Side-chain swaps in a nanobody against ClpS

The target is the ATP-dependent Clp protease adapter protein ClpS from Cyanophyceae: MATETVTRPETIRKIAPRYRVLLHNDDYNSMEYVVQTLMQVVNGLTQPQAVDIMMAAHASGCALVITCVQEHAEFYCEGLQSKGLTSTIEPES

The starting nanobody and first template, numbered sequentially along its chain, is: EVQLVESGGGLVKPGGSLRLSCAASGRSIIDYLMAWFRQAPGKEREFVSAITPSLATFYADSVKGRFTISRDNAKNSLYLQMNSLRAEDTAVYYCAAYEFVLENNIITFTEYWGQGTLVTVSS

Co-folded model of the target and the binder:
């Protein structure tokens, strides 16, 4: 029953690994299309967050969209790719 | 529904400074992506700088380190401080505001543009 390791930091770190979903700059898609697509694919993003991500990808070449478990990261990455955006995932660590 | 009016343009010598202002009216711009663009004679309008609602700032490579974008939400205004001006900075400068509204899973996108203010950098 209460022999669980919930109180130990190491046990918390062994929960499912997390992945970063990245958006890369491209010269084909308009600002409005990128913002719209981010919000459509990643339902939890607010409009200000999507604008920040779009601008960061434009200015720095690459932007973090979201960090989540691998299955969700793959889903988001594939969704963005299916709508013509350039996206990749990578392990958080 | 948002009106943008630029001011602060003028004639300045190379190496000089100008501060452009963009006064917004009709609605608060606090949640808008705000930007400056410029257009030199015979060229396409080009991106200069942007500031997001979260106050992240972005600059075209040609102006980094010389130009600073800022906003004053209490005055509903956008600013561009331009230092170390060069002849290549000569252009009409435009203020832009971008509104993204999600309604029924459809994004309504609206751009608002000012009329522009002329900056001339010449000896």
């Amino acid at each position: 029953m209460a022999t669980e390791t919930v109180t130990r930091p190491e046990t918390i770190r062994k929960i499912a690994p997390r992945y970063r979903v990245l958006l890369h700059n491209d010269d084909y898609n308009s600002m409005e299309y990128v913002v719209q697509t981010l919000m459509q694919v990643v339902n939890g993003l607010t409009q200000p967050q999507a604008v920040d991500i779009m601008m960061a990808a434009h200015a720095s070449g690459c932007a973090l969209v979201i960090t989540c478990v691998q299955e969700h990261a793959e889903f988001y990455c594939e969704g963005l790719q299916s709508k013509g955006l350039t996206s990749t995932i990578e392990p958080e660590s | 529904e948002v009106q943008l009016v630029e001011s602060g343009g003028g004639l300045v010598k190379p190496g000089g400074s100008l501060r452009l202002s963009c006064a917004a009216s009709g609605r608060s711009i606090i949640d808008y992506l705000m930007a400056w663009f410029r257009q030199a004679p015979g060229k396409e309008r080009e991106f200069v700088s942007a500031i997001t609602p979260s106050l992240a700032t972005f600059y075209a490579d040609s102006v980094k380190g010389r130009f600073t974008i800022s906003r004053d939400n209490a005055k509903n205004s956008l600013y561009l401080q331009m230092n170390s001006l060069r002849a290549e900075d000569t252009a009409v400068y435009y203020c832009a505001a971008y509104e993204f509204v999600l309604e029924n899973n459809i994004i309504t996108f609206t751009e608002y543009w000012g009329q522009g203010t002329l900056v001339t950098v010449s000896s």

Every structure and outcome here comes from comparing computed predictions of the complex, and none is measured.

The binder's Ser54, in CDR2, hydrogen-bonds to target Asp52. Does predicted binding get worse or better with the Ser54Thr variant?

Result: Most likely neither, so the template stays. Threonine keeps the hydrogen bond and also rests against Asp52, while the binder's Phe47 loses contact with target Met55. Either small hydroxyl side chain seems to serve.

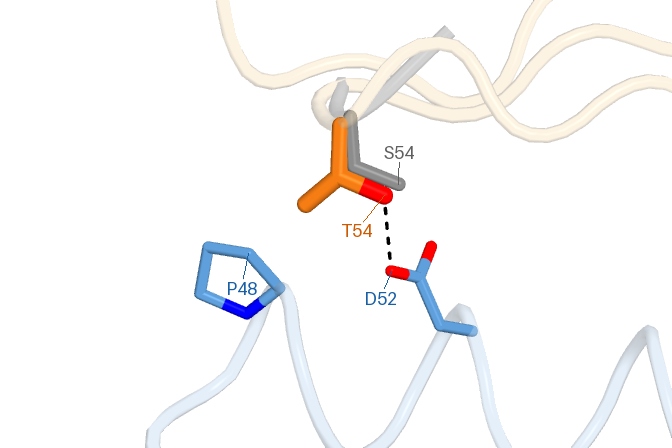
Ser54Thr, with the old side chain in gray, the new one in orange, and target Pro48 and Asp52 in blue. Only one of the repeated predictions is pictured each time, with dashes for its possible hydrogen bonds; some don't hold up in repeat predictions, and the text doesn't count them.

Tyrosine would put a large ring where Ser54 meets target Asp52. Is Ser54Tyr harmful or helpful to the complex?

Result: Harmful, in the prediction. The variant has no reliable pose from which to read contacts, but the ring probably carries its hydroxyl too far out to replace serine's.

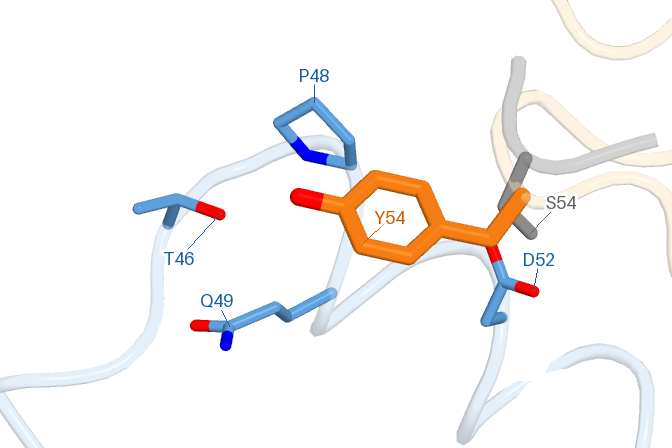
Ser54Tyr beside target Thr46, Pro48, Gln49 and Asp52.

In the binder's CDR3, Phe100 lies against target Glu32, Val35, Gln47 and Val51, and Phe109 against target Glu32. Does Phe100Val + Phe109Arg disrupt the association?

Result: Yes, predicted association is severely disrupted, and the binder cannot be placed with confidence. Valine may leave a hydrophobic patch underfilled, and arginine may fit poorly despite the nearby glutamate, but their effects cannot be separated.

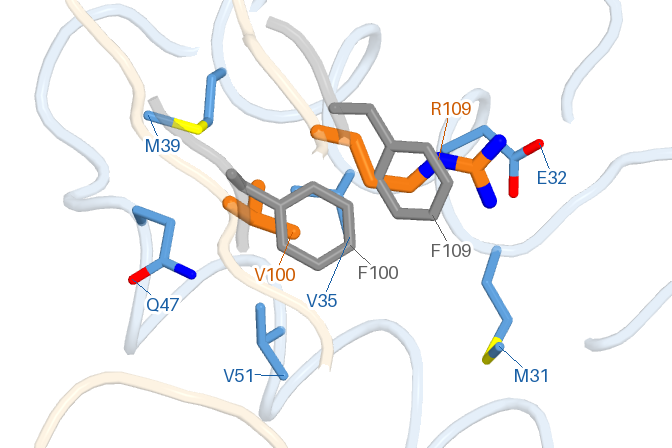
Phe100Val + Phe109Arg laid onto the template's pose, with target Met31, Glu32, Val35, Gln47 and Val51.

The binder's Thr52, in CDR2, also hydrogen-bonds to target Asp52. What is the binding consequence of Thr52Gly?

Result: Essentially unaltered binding is predicted, and the template stays. Glycine only grazes Asp52, but the binder's Pro53 now meets target Pro48 and Val51, and its Ser54 hydrogen-bonds to the backbone of that Pro48. These gains may offset the lost bond.

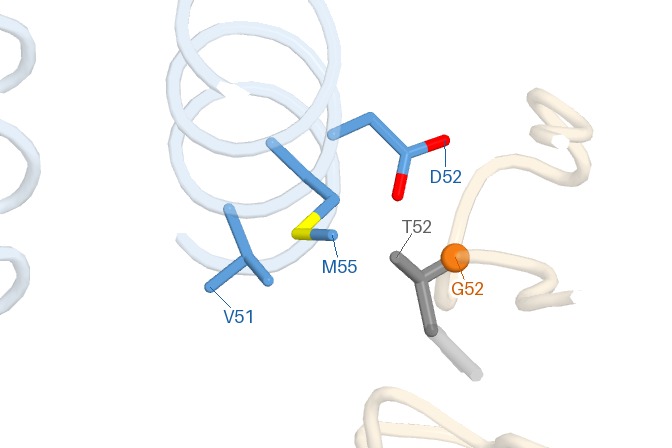
Thr52Gly with target Val51, Asp52 and Met55.

The binder's Phe58, in CDR2, covers Met55, Ala56 and Ala59 on a target helix. Suppose someone swaps in Phe58Tyr. Would that be an upgrade for binding?

Result: No, more of a wash as modelled, and it is not kept. Tyrosine covers the same residues, suggesting that the ring is what matters. Elsewhere, binder Pro53 reaches target Val51, and binder Ile107 gains contact with target Glu32 and a backbone hydrogen bond to Gln36, while binder Phe47 leaves target Met55.

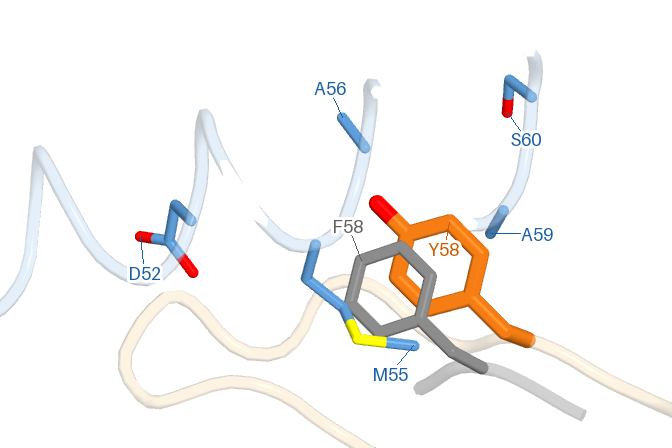
Phe58Tyr with target Asp52, Met55, Ala56, Ala59 and Ser60.

Serine would remove the ring that lies over that target helix. How does binding shift, if at all, with Phe58Ser?

Result: It is predicted to shift downward, with no dependable pose. A small polar side chain probably cannot cover the nonpolar methionine and alanine surface as either aromatic residue does.

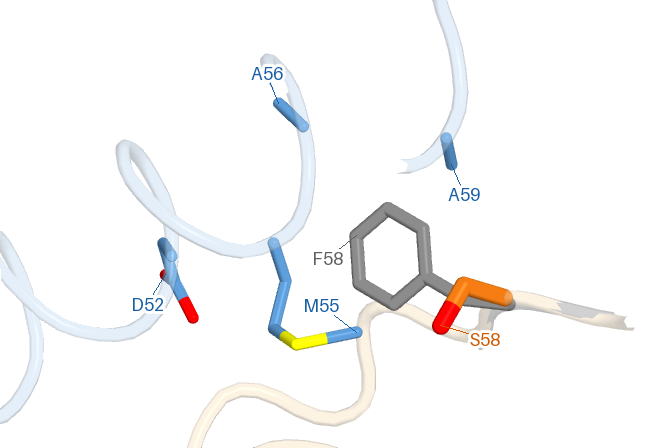
Phe58Ser laid onto the template's pose, with target Asp52, Met55, Ala56 and Ala59.

The binder's Asn105, in CDR3, makes no consistent contact with the target. Does predicted binding get worse or better with Asn105Val?

Result: Worse, most likely. The pose is uncertain, and the contacts do not explain the loss. Asparagine can adopt turn conformations that branched valine resists, so the loop's shape may be involved.

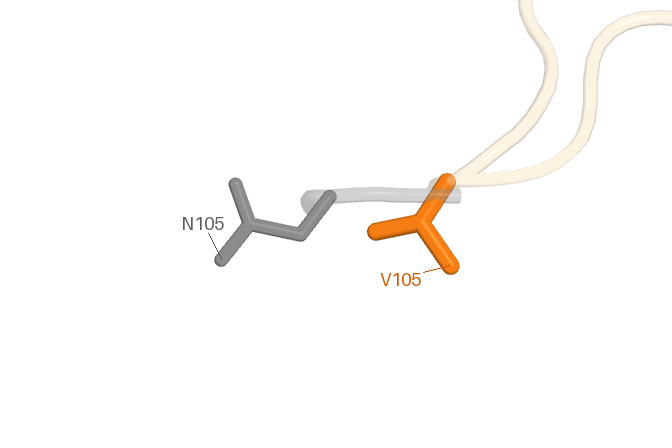
Asn105Val, with no target residue close enough to be drawn.

The binder's Leu33, in CDR1, touches target Met55, part of the patch beneath binder Phe58. Is Leu33Val + Phe58Tyr harmful or helpful to the complex?

Result: Harmful, by prediction, and no trustworthy pose emerges. Since Phe58Tyr alone is neutral, suspicion falls on the shorter valine, which may fail to reach Met55, though the two swaps could interact.

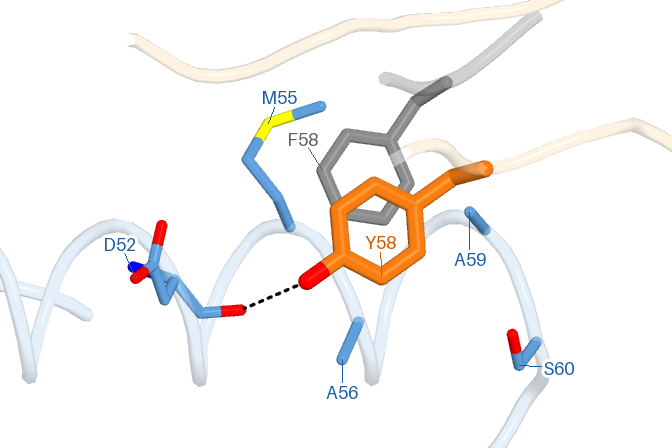
The Phe58Tyr swap of this pair, with target Asp52, Met55, Ala56, Ala59 and Ser60.

The ring of binder Phe109 rests against target Glu32. Does Phe109Tyr disrupt the association?

Result: Yes, modelled association is disrupted, and the binder's placement becomes unclear. The only addition is a hydroxyl, so this site may dislike extra length or polarity.

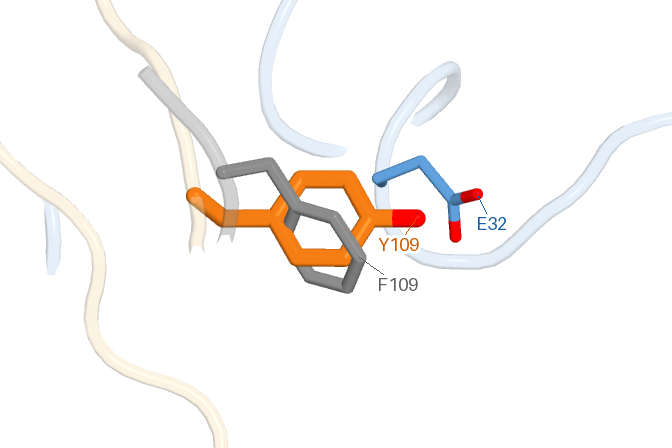
Phe109Tyr laid onto the template's pose, beside target Glu32.

The binder's Asp31, in CDR1, has no regular partner on the target, while its Thr52 hydrogen-bonds to target Asp52. What is the binding consequence of Asp31His + Thr52Lys?

Result: Reduced binding is predicted, without a reliable pose. Lysine could in principle pair with the target's aspartate, but may be too long for so close an approach. The histidine could also be responsible.

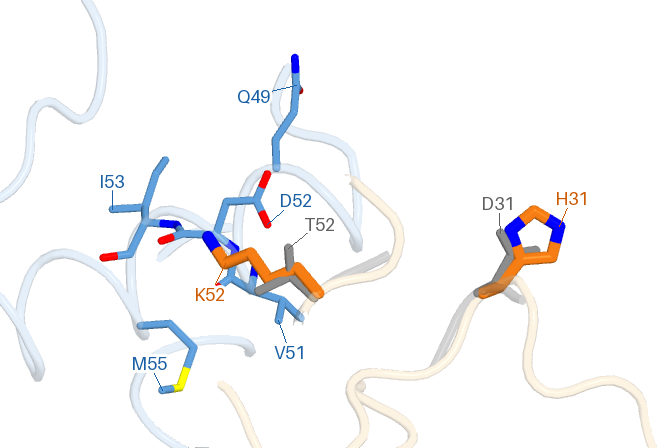
Asp31His + Thr52Lys laid onto the template's pose, with target Gln49, Val51, Asp52, Ile53 and Met55.

Return to binder Ser54 and its hydrogen bond with target Asp52. Would swapping in Ser54His be an upgrade for binding?

Result: No, a predicted downgrade, with the pose left in doubt. Histidine can form hydrogen bonds, but like tyrosine it is probably too bulky to make this one.

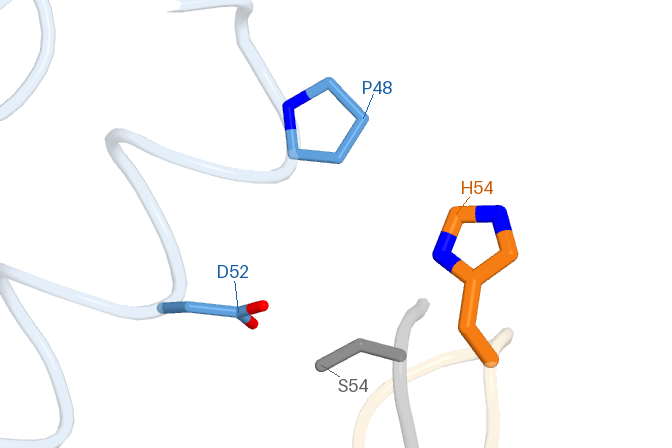
Ser54His with target Pro48 and Asp52.

Isoleucine would give the same binder position a branched, nonpolar side chain facing target Asp52. How does binding shift, if at all, with Ser54Ile?

Result: It shifts sharply downward in the prediction, and no pose is convincing. Isoleucine branches like the tolerated threonine but is larger and lacks the hydroxyl, which suggests that this site needs a compact hydrogen-bond donor.

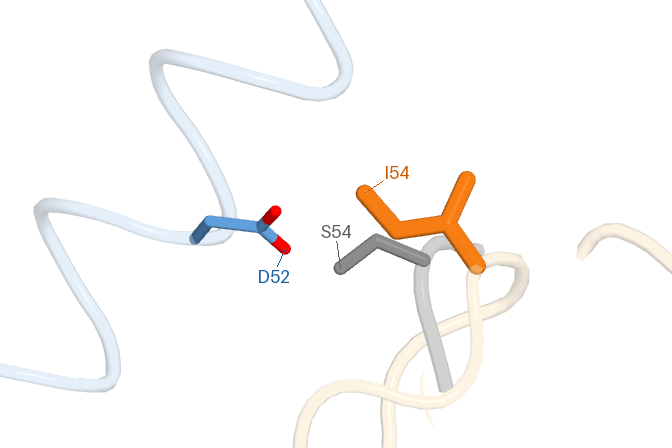
Ser54Ile beside target Asp52.

The binder's Thr52 carries a methyl group next to the hydroxyl that it offers target Asp52. Does predicted binding get worse or better with Thr52Ser?

Result: Better, most likely, and this variant becomes the template. Serine keeps the hydrogen bond, and binder Phe58 now also touches Asp52. Shedding the methyl may allow a closer fit, whereas glycine makes room only at the cost of the bond.

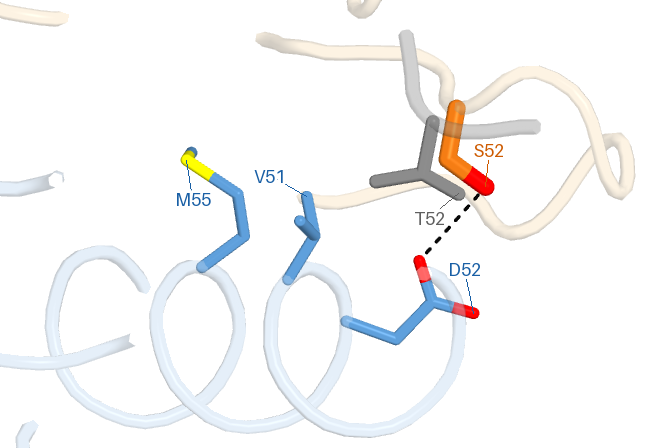
Thr52Ser with target Val51, Asp52 and Met55.

In this template, the binder's Ala56, in CDR2, just brushes target Asp52, and its Phe58 lies over target Asp52, Met55 and Ala56. Is Ala56Tyr + Phe58Asn harmful or helpful to the complex?

Result: Very harmful, as modelled, and the binder shifts position. The new tyrosine meets target Ala56 and Leu64 and hydrogen-bonds to the latter's backbone, while the asparagine bonds to target Ser60 and the backbone of Cys62. Binder Ser52 adds contact with target Asp52, but binder Phe47 trades target Met55, His58 and Ala59 for Ser60, and binder Lys64 nears the like-charged target Arg20. The new hydrogen bonds apparently do not repay the lost cover of the helix, though neither swap can be blamed alone.

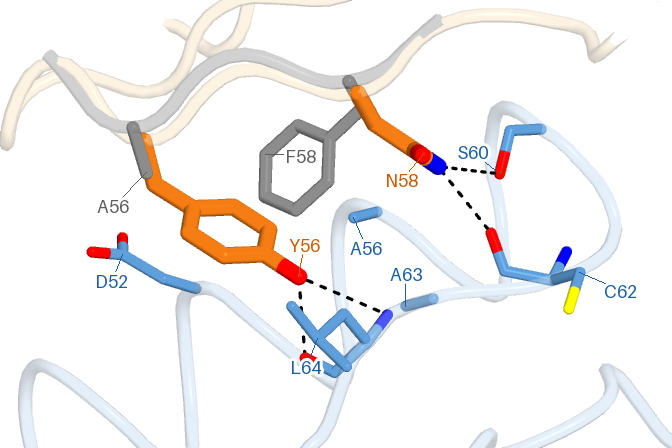
Ala56Tyr + Phe58Asn, with the old binder laid onto the new pose, near target Asp52, Ala56, Ser60, Cys62 and Leu64.

The template's Pro53, in CDR2, has no lasting target contact, and its Ser54 hydrogen-bonds to target Asp52. Does Pro53Val + Ser54Thr disrupt the association?

Result: No, predicted association is strongly promoted, and both swaps join Thr52Ser in the template. Valine settles against target Pro48, a suitable nonpolar partner, while threonine keeps the bond to Asp52. Ser54Thr alone is neutral on the starting template, which points toward valine, but valine is never tested alone and the swaps may cooperate.

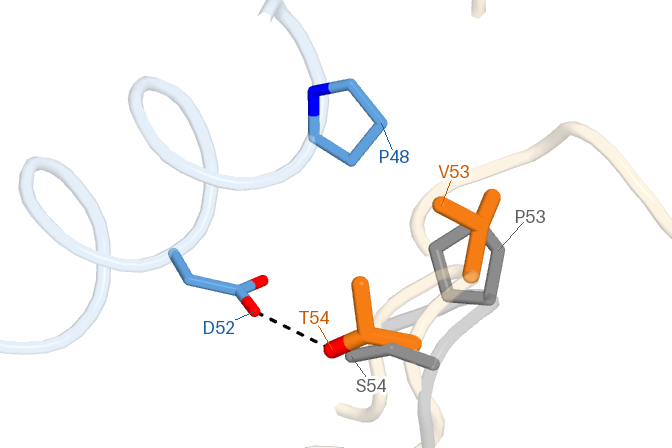
Pro53Val + Ser54Thr with target Pro48 and Asp52.

The binder's Ala50, in CDR2, makes only glancing contact with target Met55. What is the binding consequence of Ala50Gly?

Result: Reduced binding is expected, so alanine stays. Glycine has no persistent contact with the target. The missing methyl may leave a small gap by Met55, or the more flexible backbone may support CDR2 less well.

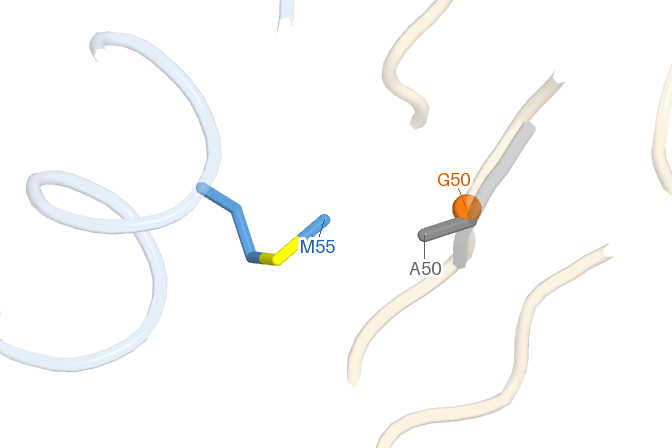
Ala50Gly beside target Met55.

The binder's Phe109 now lies against both Met31 and Glu32 of the target. Suppose someone swaps in Phe109Leu. Would that be an upgrade for binding?

Result: Yes, a predicted upgrade, and it enters the template. Leucine touches the same residues, although binder Phe47 loses target Ala59 and the backbone of binder Asn105 loses a hydrogen bond to target Gln36. The contacts alone do not explain the gain. A smaller nonpolar side chain may simply fit better, in keeping with the poorer tyrosine and arginine-containing variants.

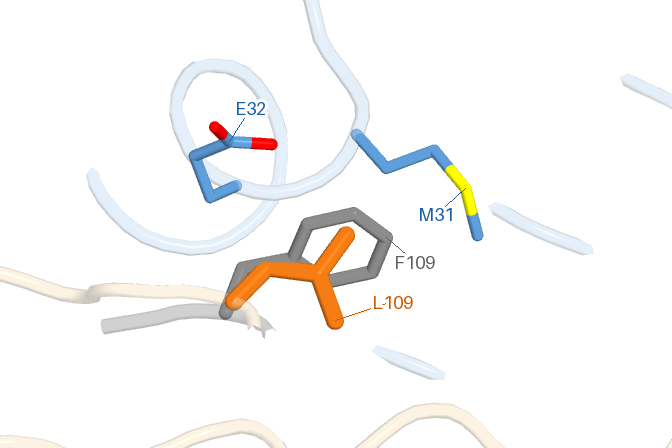
Phe109Leu with target Met31 and Glu32.

Next door in CDR3, the binder's Thr108 has no stable contact with the target. How does binding shift, if at all, with Thr108Ile?

Result: It doesn't shift appreciably in the prediction, and the template stays. Isoleucine finds no steady partner either, which probably explains why the change in chemistry matters so little.

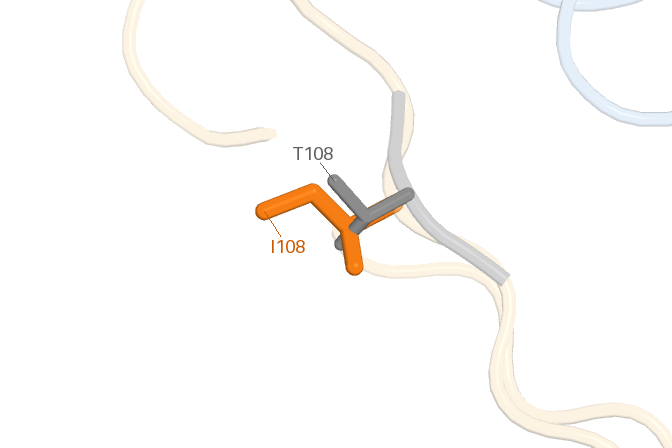
Thr108Ile, with no target residue near enough to be shown.

The binder's Ala56 sits at the very edge of contact with target Asp52. Does predicted binding get worse or better with Ala56Thr?

Result: Most likely neither, so alanine remains. Threonine does add a hydrogen bond to Asp52. That aspartate already has binder Ser52 and Thr54 as partners, so another bond may only repay the cost of taking the hydroxyl out of water.

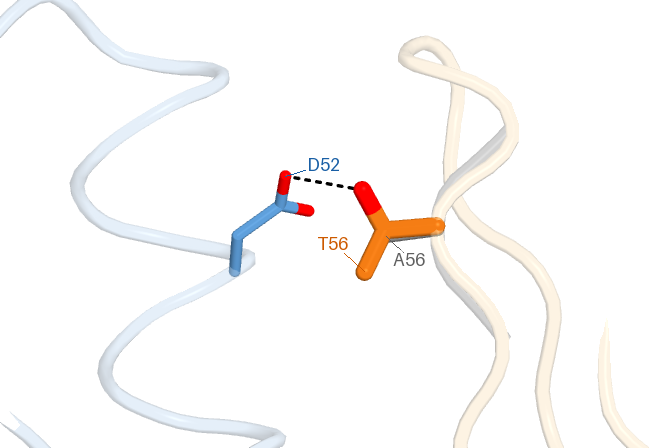
Ala56Thr beside target Asp52.

The best design overall carries Thr52Ser + Pro53Val + Ser54Thr + Phe109Leu and is predicted to bind far better than the start, with a confidently modelled interface. Its sequence is: EVQLVESGGGLVKPGGSLRLSCAASGRSIIDYLMAWFRQAPGKEREFVSAISVTLATFYADSVKGRFTISRDNAKNSLYLQMNSLRAEDTAVYYCAAYEFVLENNIITLTEYWGQGTLVTVSS

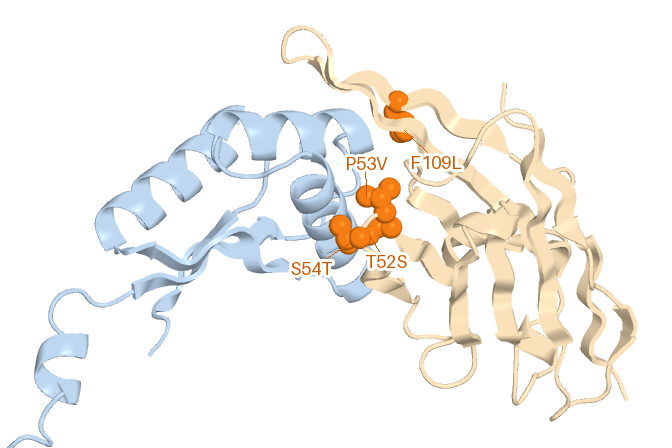
The whole final complex, with the target in pale blue, the binder in pale orange and the side chains that differ from the start as orange spheres.

Against this target, the predictions favor small hydroxyl side chains around its Asp52, flanked by nonpolar contacts. In the binder's CDR2, that means serine at 52 and serine or threonine at 54, with the best design placing Val53 between Ser52 and Thr54 to meet target Pro48. They also favor keeping target Met55 covered, using an aromatic ring at binder position 58 together with the binder's Leu33, Phe47 and Ala50.

In CDR3, the favored design relies on hydrophobic side chains. Its Tyr98 meets target Met31, its Phe100 covers target Met31, Val35 and Val51, and its Ile107 lies among target Glu32, Val35, Gln36 and Gln47. The backbones of Phe100 and Ile107 hydrogen-bond to target Gln47 and Gln36, respectively, though none of these binder residues is varied alone. At binder position 109, leucine is preferred to either aromatic residue tried.

The predictions argue against bulky or purely nonpolar side chains at binder position 54, small polar ones at 58, added length or polarity at 109, glycine at 50 and valine at 105. Less certainly, since the evidence comes from paired swaps, they discourage shortening the binder's Leu33 or Phe100 and placing large residues at its positions 52 and 56. They favor a close fit along the target's helices over extra hydrogen bonds for their own sake.